# Fitting a minibinder to 6-carboxy-5,6,7,8-tetrahydropterin synthase

The surface covered by this 91-residue minibinder has two parts: an exposed strand flanked by hydrophobic side chains, and a neighbouring patch of loops and short helices. The binder pairs a strand with the first and lays a helix across the second. The target is 6-carboxy-5,6,7,8-tetrahydropterin synthase from Pseudobdellovibrionaceae.

Target sequence: MIITASIEFSSAHLYENKNWDLKTNLEKFGRCHTPYGHGHNYYLSVNFESSAQKSMSSLYQFQLECQQLLVEVTSELEHHHLNFEVNEFKNKVPTTENIAVYLLNKLKIYPHVKVTSLILKEMNSLWVEIKI

Starting binder: GRRWILPVPHLVDGIPVVLRHDMNSGDFEELRAHIPVAPDEADPSQVFEFRLADEDGENVLEELTVPAGDPAALERAEAFIRRARERALAQ

Here is the predicted structure of the unmutated complex.
């Protein structure tokens, strides 16, 4: 059985590869390479596989647990500047795909749930899909 | 209208990831920032396939195949994305 849980969070980021000179950064990232960054409202949707749940109360409890996991794994990102405040992104560009893999890896710490897919939308026109 | 979607496959720390971009409303510089063809990140043995299609994949407007090792790979991907956007907006 698959349960979908979702959450929104807001974070700021900038796109800079510190191993590249200014010209290379501008060629790759264009206006996304800004000195102070910019913010997005991210939408995270995750599909979790559960053992067979036969009662409405056990299904509801599992959905609450999935939702609470999303709150937990996004808590470090919510209202933060990813480049300056999140250790993962001090040396890794916080692109949509890198943030999605970060979130997936955080969810994998919890062995009692099984993630089957993850979608991270940075904006309505741009999103990442991971299928496991 | 019909949404025209460009899927861009990535490999992030060994995990397959698909970046999707709505060509009708998307921003070219935002999409360009996420193309995995970069000066020091490309695996030269990779081949990138770009396909502009509707959400169902039933109608394909544009295709491009680019070896990651092509020194013009980024420019070719960029030109394809601009053309794909023009075609999507004309629909």
């Amino acid at each position: 059985m698959i349960i979908t849980a979702s959450i929104e969070f807001s974070s700021a980021h900038l796109y800079e590869n510190k191993n590249w000179d200014l010209k290379t950064n501008l060629e790759k990232f264009g206006r996304c390479h800004t000195p102070y960054g910019h913010g997005h409202n991210y939408y995270l949707s995750v599909n979790f596989e559960s053992s067979a749940q036969k009662s409405m109360s056990s299904l509801y409890q599992f959905q609450l647990e999935c939702q609470q996991l999303l709150v937990e794994v996004t808590s470090e990102l919510e209202h933060h500047h990813l480049n300056f405040e999140v250790n993962e992104f001090k040396n890794k560009v916080p692109t949509t795909e890198n943030i999605a893999v970060y979130l997936l890896n955080k969810l994998k710490i919890y062995p009692h749930v099984k993630v089957t897919s993850l979608i991270l939308k940075e904006m309505n026109s741009l999103w990442v899909e991971i299928k496991i | 209208g019909r949404r025209w979607i460009l899927p861009v496959p990535h490999l992030v720390d060994g995990i397959p990831v698909v970046l999707r971009h709505d060509m009708n409303s998307g921003d070219f510089e935002e999409l360009r920032a996420h193309i995995p063809v970069a000066p020091d990140e490309a695996d030269p043995s990779q081949v990138f396939e770009f396909r502009l299609a509707d959400e169902d994949g039933e109608n394909v407007l544009e295709e491009l195949t680019v070896p990651a090792g092509d020194p013009a790979a980024l420019e070719r991907a960029e030109a394809f994305i601009r053309r794909a956007r023009e075609r999507a907006l004309a629909q």

Every structure and binding effect here is computed rather than measured. Mutations are always in the binder, and each design is compared with the reference, the best design so far.

## The binder's strand and its adjoining loop

How does V17L change affinity for the target?

Result: It probably lowers it sharply. Binder V17 sits on the pairing strand, against target V128 and I130. With leucine, the complex cannot be modelled with confidence. The longer side chain may not fit, though there are no reliable contacts to confirm that.

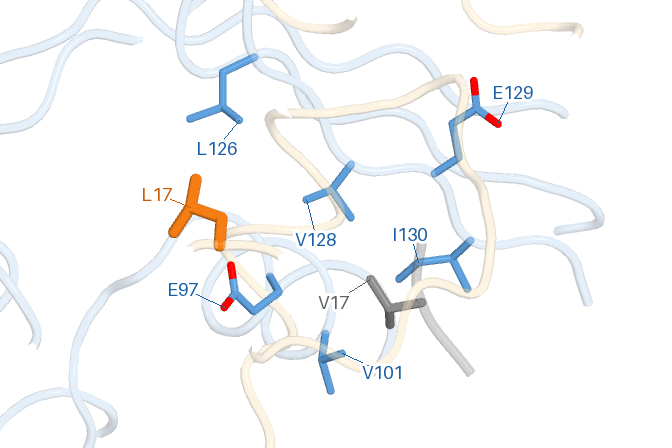
V17L laid onto the earlier pose near target V128 and I130, with the old side chain gray, the new one orange and target residues blue. The close-ups each come from a single predicted structure, whose polar contacts are dashed; the text counts only contacts that most of the models share.

Is D13N favourable or unfavourable for binding?

Result: Strongly unfavourable, by prediction. Binder D13, in a loop, forms a salt bridge with target K92. Asparagine is similar in size but neutral, and the binder's placement becomes uncertain, suggesting that the charge matters.

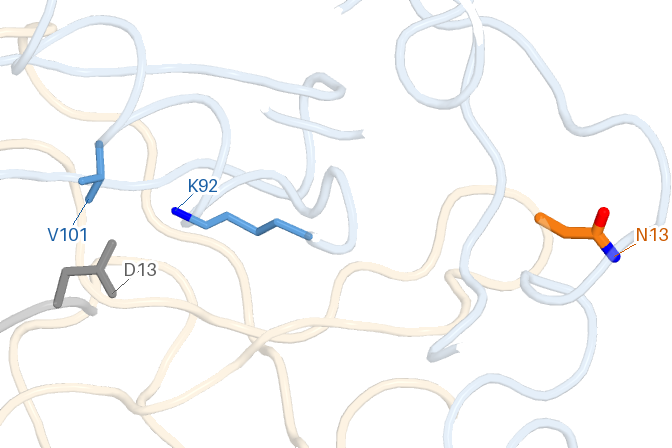
D13N laid onto the earlier pose, with target K92 and V101.

## Across the helix, strands and loops

Does A33I leave binding unchanged?

Result: No, predicted binding drops steeply. Binder A33 rests its methyl group on target Y15 and F29. Isoleucine yields no dependable pose, perhaps because a branched side chain is awkward on this face of the helix.

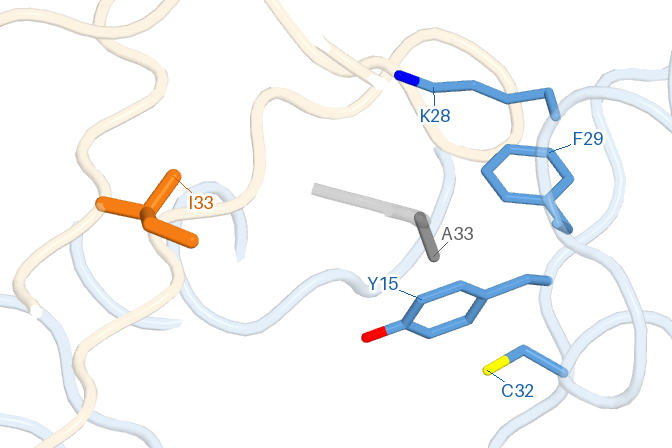
A33I laid onto the earlier pose, with target Y15, K28, F29 and C32.

Should we worry that H10Y/R20K might wreck binding?

Result: No, the pair is predicted to enhance it and becomes the reference. Binder H10 lies against target E97, and tyrosine keeps that contact while adding a hydrogen bond. On the next strand, K20 reproduces arginine's backbone pairing with target W127, packing on W127 and E129, and salt bridge to E129. The new hydrogen bond is a plausible cause, but neither mutation is tested alone.

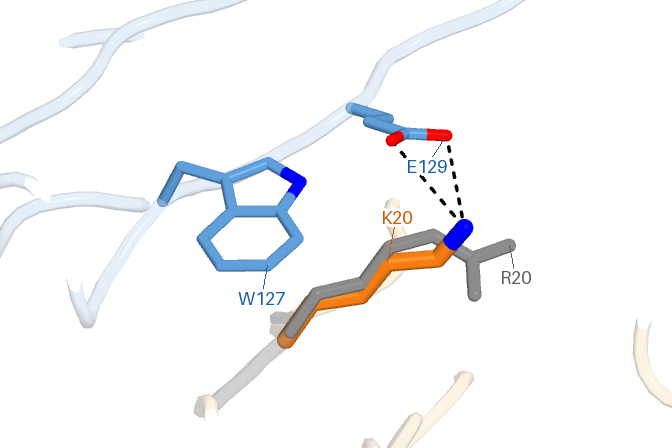
R20K beside target W127 and E129.

What does P36V do to the interaction?

Result: It loosens the modelled interaction. Binder P36, in the helix, has no consistent target contact at this stage, whereas valine touches target W20, K28 and F29. Meanwhile, binder V37 and D40 lose hydrogen bonds to target K28 and W20, and binder H34 gains contacts. Proline may help by shaping the helix.

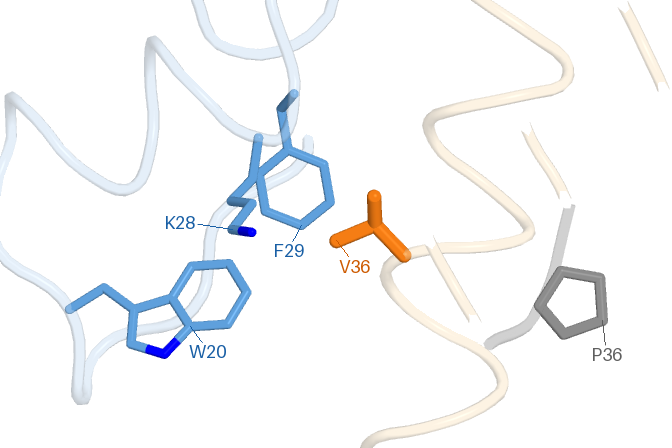
P36V near target W20, K28 and F29, with the old binder laid onto the new pose.

How does D27V change affinity?

Result: It probably lowers it. Binder D27, in the loop before the helix, forms a salt bridge with target R31. Valine has no charge to offer and only grazes the arginine, which likely accounts for the loss.

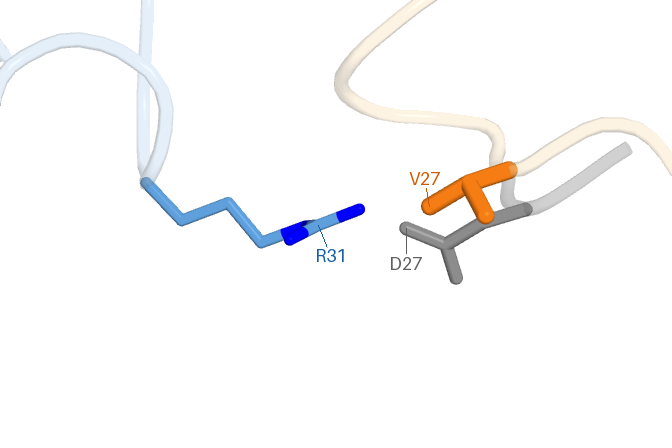
D27V beside target R31.

Is D13Y/I15V favourable or unfavourable?

Result: It is predicted to be unfavourable. Tyrosine lies against target K92 but gives up the salt bridge. On the strand, the shorter V15 keeps target V101 and exchanges L104 for I130. Either mutation could be responsible, although the loss of charge echoes D13N.

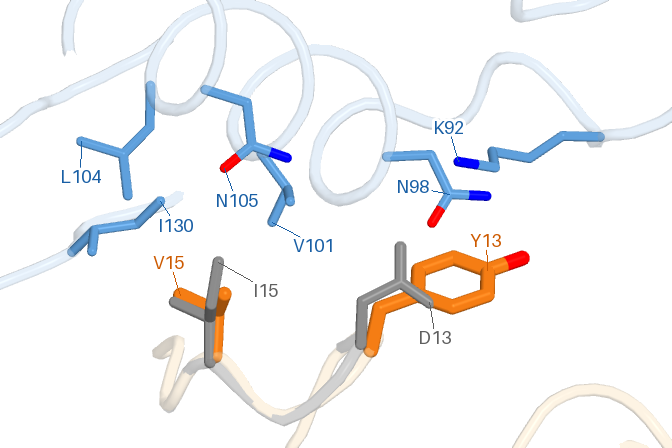
D13Y/I15V among target K92, V101, L104 and I130.

## The helix and the binder's outer surface

Does H34N leave binding unchanged?

Result: No, predicted binding goes up, and this design becomes the reference. Binder H34 hydrogen-bonds to target Y15 and E122 and packs against Y15 and L126. Asparagine keeps all of this except the bond to E122, so the contacts do not explain the gain. A non-aromatic polar group may simply settle here more easily.

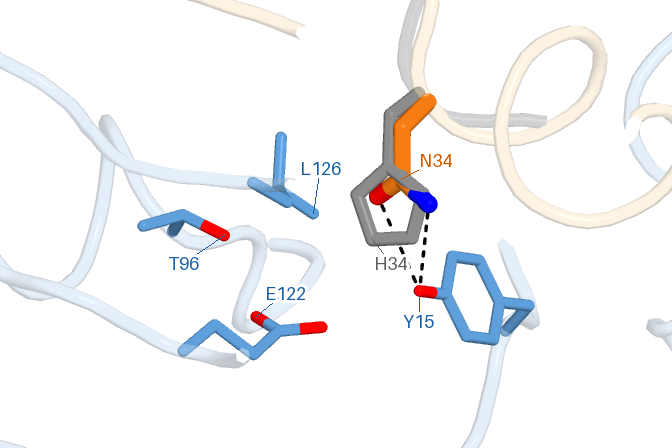
H34N among target Y15, T96, E122 and L126.

Is there reason to fear that P39L will hurt binding?

Result: No, it is expected to enhance it, and it joins the reference. Binder P39 touches target W20 and K28, while leucine has no lasting contact. Elsewhere, binder H21 gains a hydrogen bond to the backbone of target S125, and binder E30 gains one to target Y15, though binder R32 loses its bonds to the target backbone. The benefit looks indirect, possibly from the helix reseating once this proline is gone.

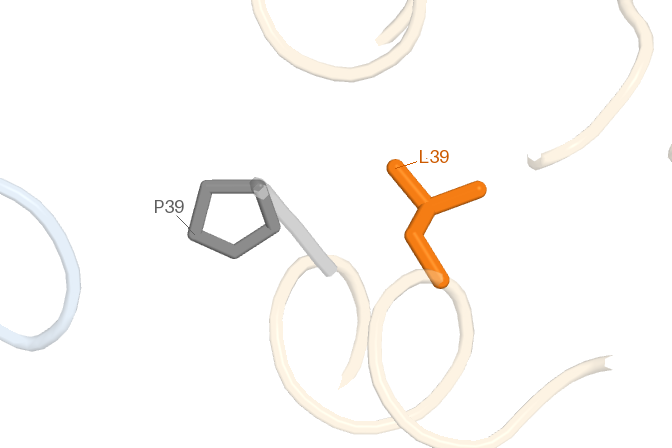
P39L, with the old binder laid onto the new pose and no target residue close enough to draw.

What does E62D do to the interaction?

Result: Nothing notable; the modelled interaction holds. Binder position 62 is on a strand clear of the target, and neither acid makes a regular contact. The reference keeps glutamate.

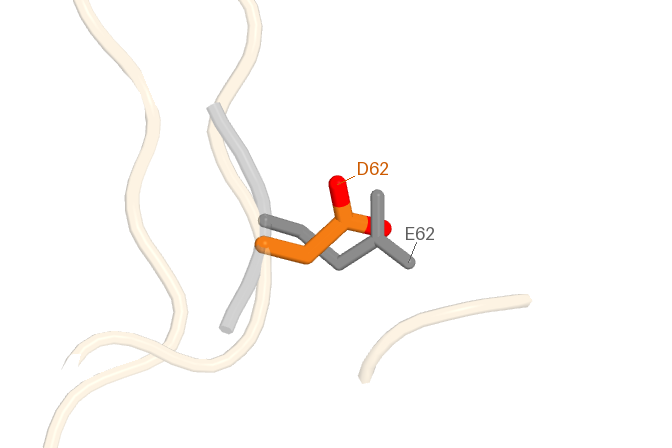
E62D, with no target residue close enough to draw.

How does N34K change affinity?

Result: It probably leaves it about the same. In the current reference, binder N34 hydrogen-bonds to target Y15, T96 and E97. Lysine keeps the first two bonds and forms salt bridges with E97 and E122. The cost of stripping water from these charges may offset their attraction, and asparagine stays.

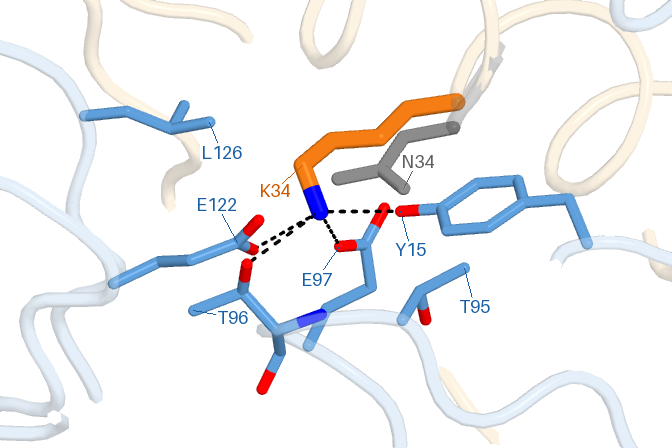
N34K among target Y15, T96, E97 and E122.

## The paired strand and the helix's far end

Is V18N favourable or unfavourable?

Result: Neither; it looks neutral in the prediction and is not kept. Binder V18 hydrogen-bonds to target E129 backbone to backbone, and asparagine does the same. That bond does not use the side chain, which probably explains the tolerance.

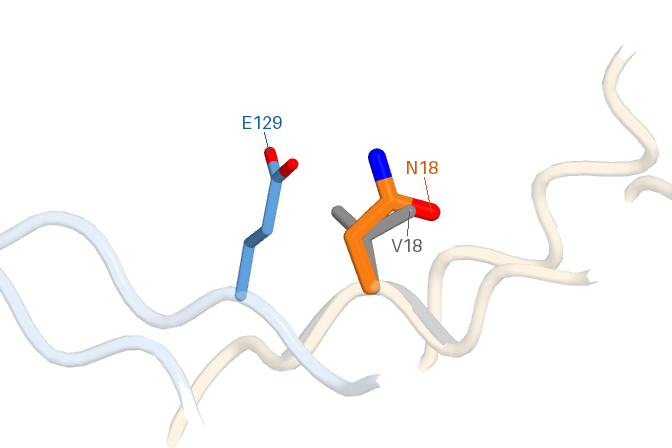
V18N beside target E129.

Does E41D leave binding unchanged?

Result: Yes, predicted binding is essentially unchanged. Binder E41 hydrogen-bonds to target N98, which the shorter aspartate hardly reaches. The bond seems to contribute little, and the reference stays as it is.

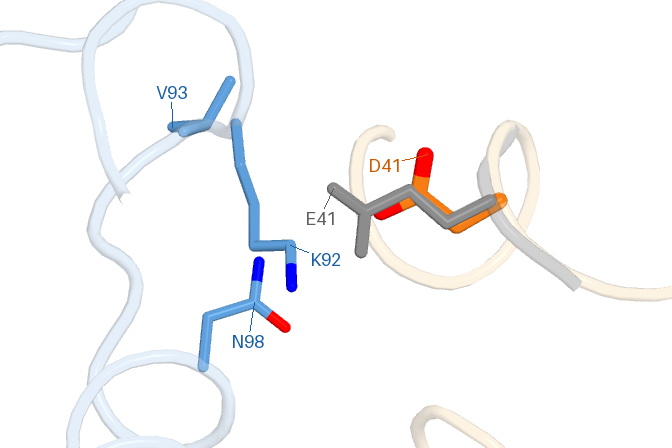
E41D near target K92, V93 and N98.

Should we be concerned about V37A/E62D?

Result: Yes, binding is predicted to worsen. Binder V37 nestles among target Y15, F29, V93 and T95, and alanine reaches only F29 and V93. Position 62 remains clear of the target. Since E62D alone looks neutral, the lost packing at 37 is the likely cause.

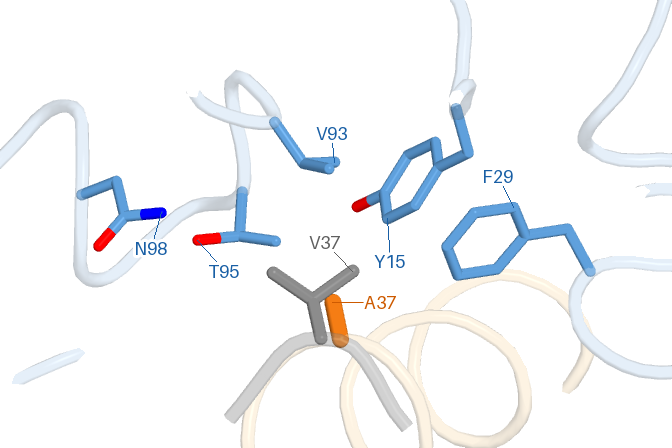
V37A among target Y15, F29, V93 and T95.

## Where the helix meets target Y15

What does K20F/E30T do to the interaction?

Result: It loosens it, according to the prediction. Phenylalanine at 20 keeps the strand pairing and packing but loses the salt bridge to target E129. Binder E30 hydrogen-bonds to target Y15, H38 and H40, while threonine makes none of these bonds and just brushes target C32 and L126. Both mutations remove polar contacts, so the blame cannot be divided.

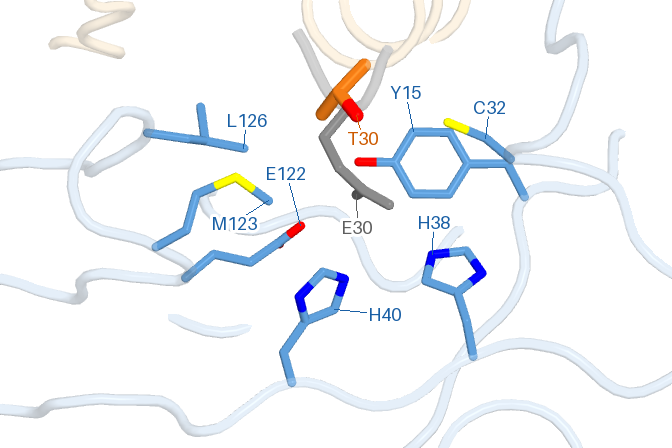
E30T near target Y15, C32, H38, H40 and L126.

How does E30Y change affinity?

Result: It probably lowers it. Tyrosine leans on target C32 and M123 but abandons the hydrogen bonds to Y15, H38 and H40. Binder H21 also loses hold of target S125. Glutamate's polar network appears to outweigh any repulsion from nearby target E122.

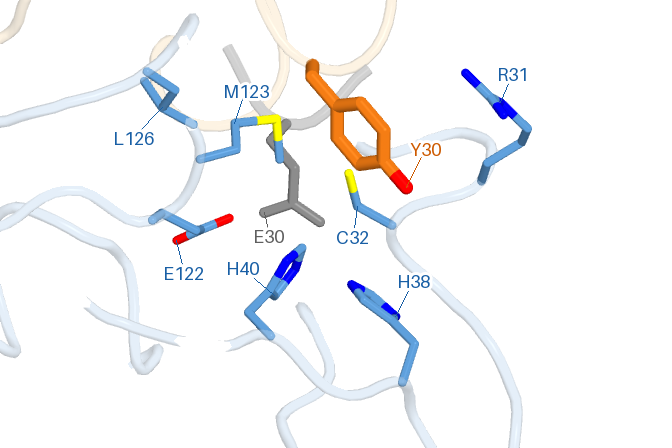
E30Y near target C32, H38, H40 and M123.

Is A33I favourable or unfavourable in the current reference?

Result: Unfavourable in the prediction, though less severely than in the starting design. Isoleucine keeps alanine's contacts with target Y15 and C32 and adds F29. However, the hydrogen bonds from binder E30 to target Y15 and from binder H21 to target S125 disappear. The extra bulk may nudge its neighbours out of position.

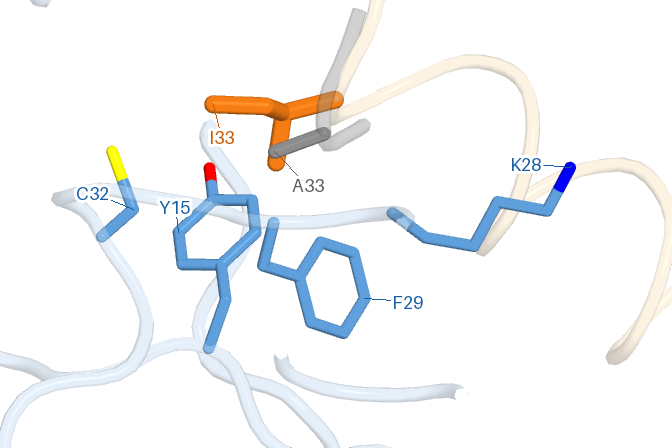
A33I among target Y15, K28, F29 and C32.

## What this surface wants

The best design carries H10Y/R20K/H34N/P39L. Its predicted binding is far better than that of the start, and its interface is modelled with confidence.

Final binder: GRRWILPVPYLVDGIPVVLKHDMNSGDFEELRANIPVALDEADPSQVFEFRLADEDGENVLEELTVPAGDPAALERAEAFIRRARERALAQ

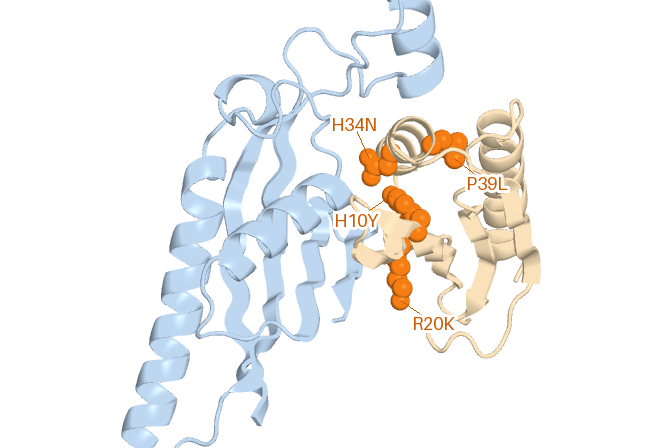
The final complex, with the target pale blue, the binder pale orange and the side chains that differ from the start as orange spheres.

Along the strand, binder residues 18, 20 and 22 pair with the backbone of target E129, W127 and S125. The predictions favour valine over leucine at binder position 17, against target I130, while position 18 tolerates a polar side chain. They also favour Y10 and K20 together, facing target E97 and E129. In the loops, they prefer aspartates at 13 and 27, opposite target K92 and R31.

On the helix, the predictions centre on target Y15. They favour glutamate at binder position 30, which also reaches target H38 and H40, along with a small alanine at 33, asparagine or lysine at 34, and valine's hydrophobic packing at 37. Proline is preferred to valine at 36, but leucine to proline at 39. Shortening the acids at 41 and 62 makes little difference.

The changes to avoid, on these predictions, are adding bulk at 17 or 33, trimming 37, and trading the acids at 13, 27 or 30 for neutral side chains.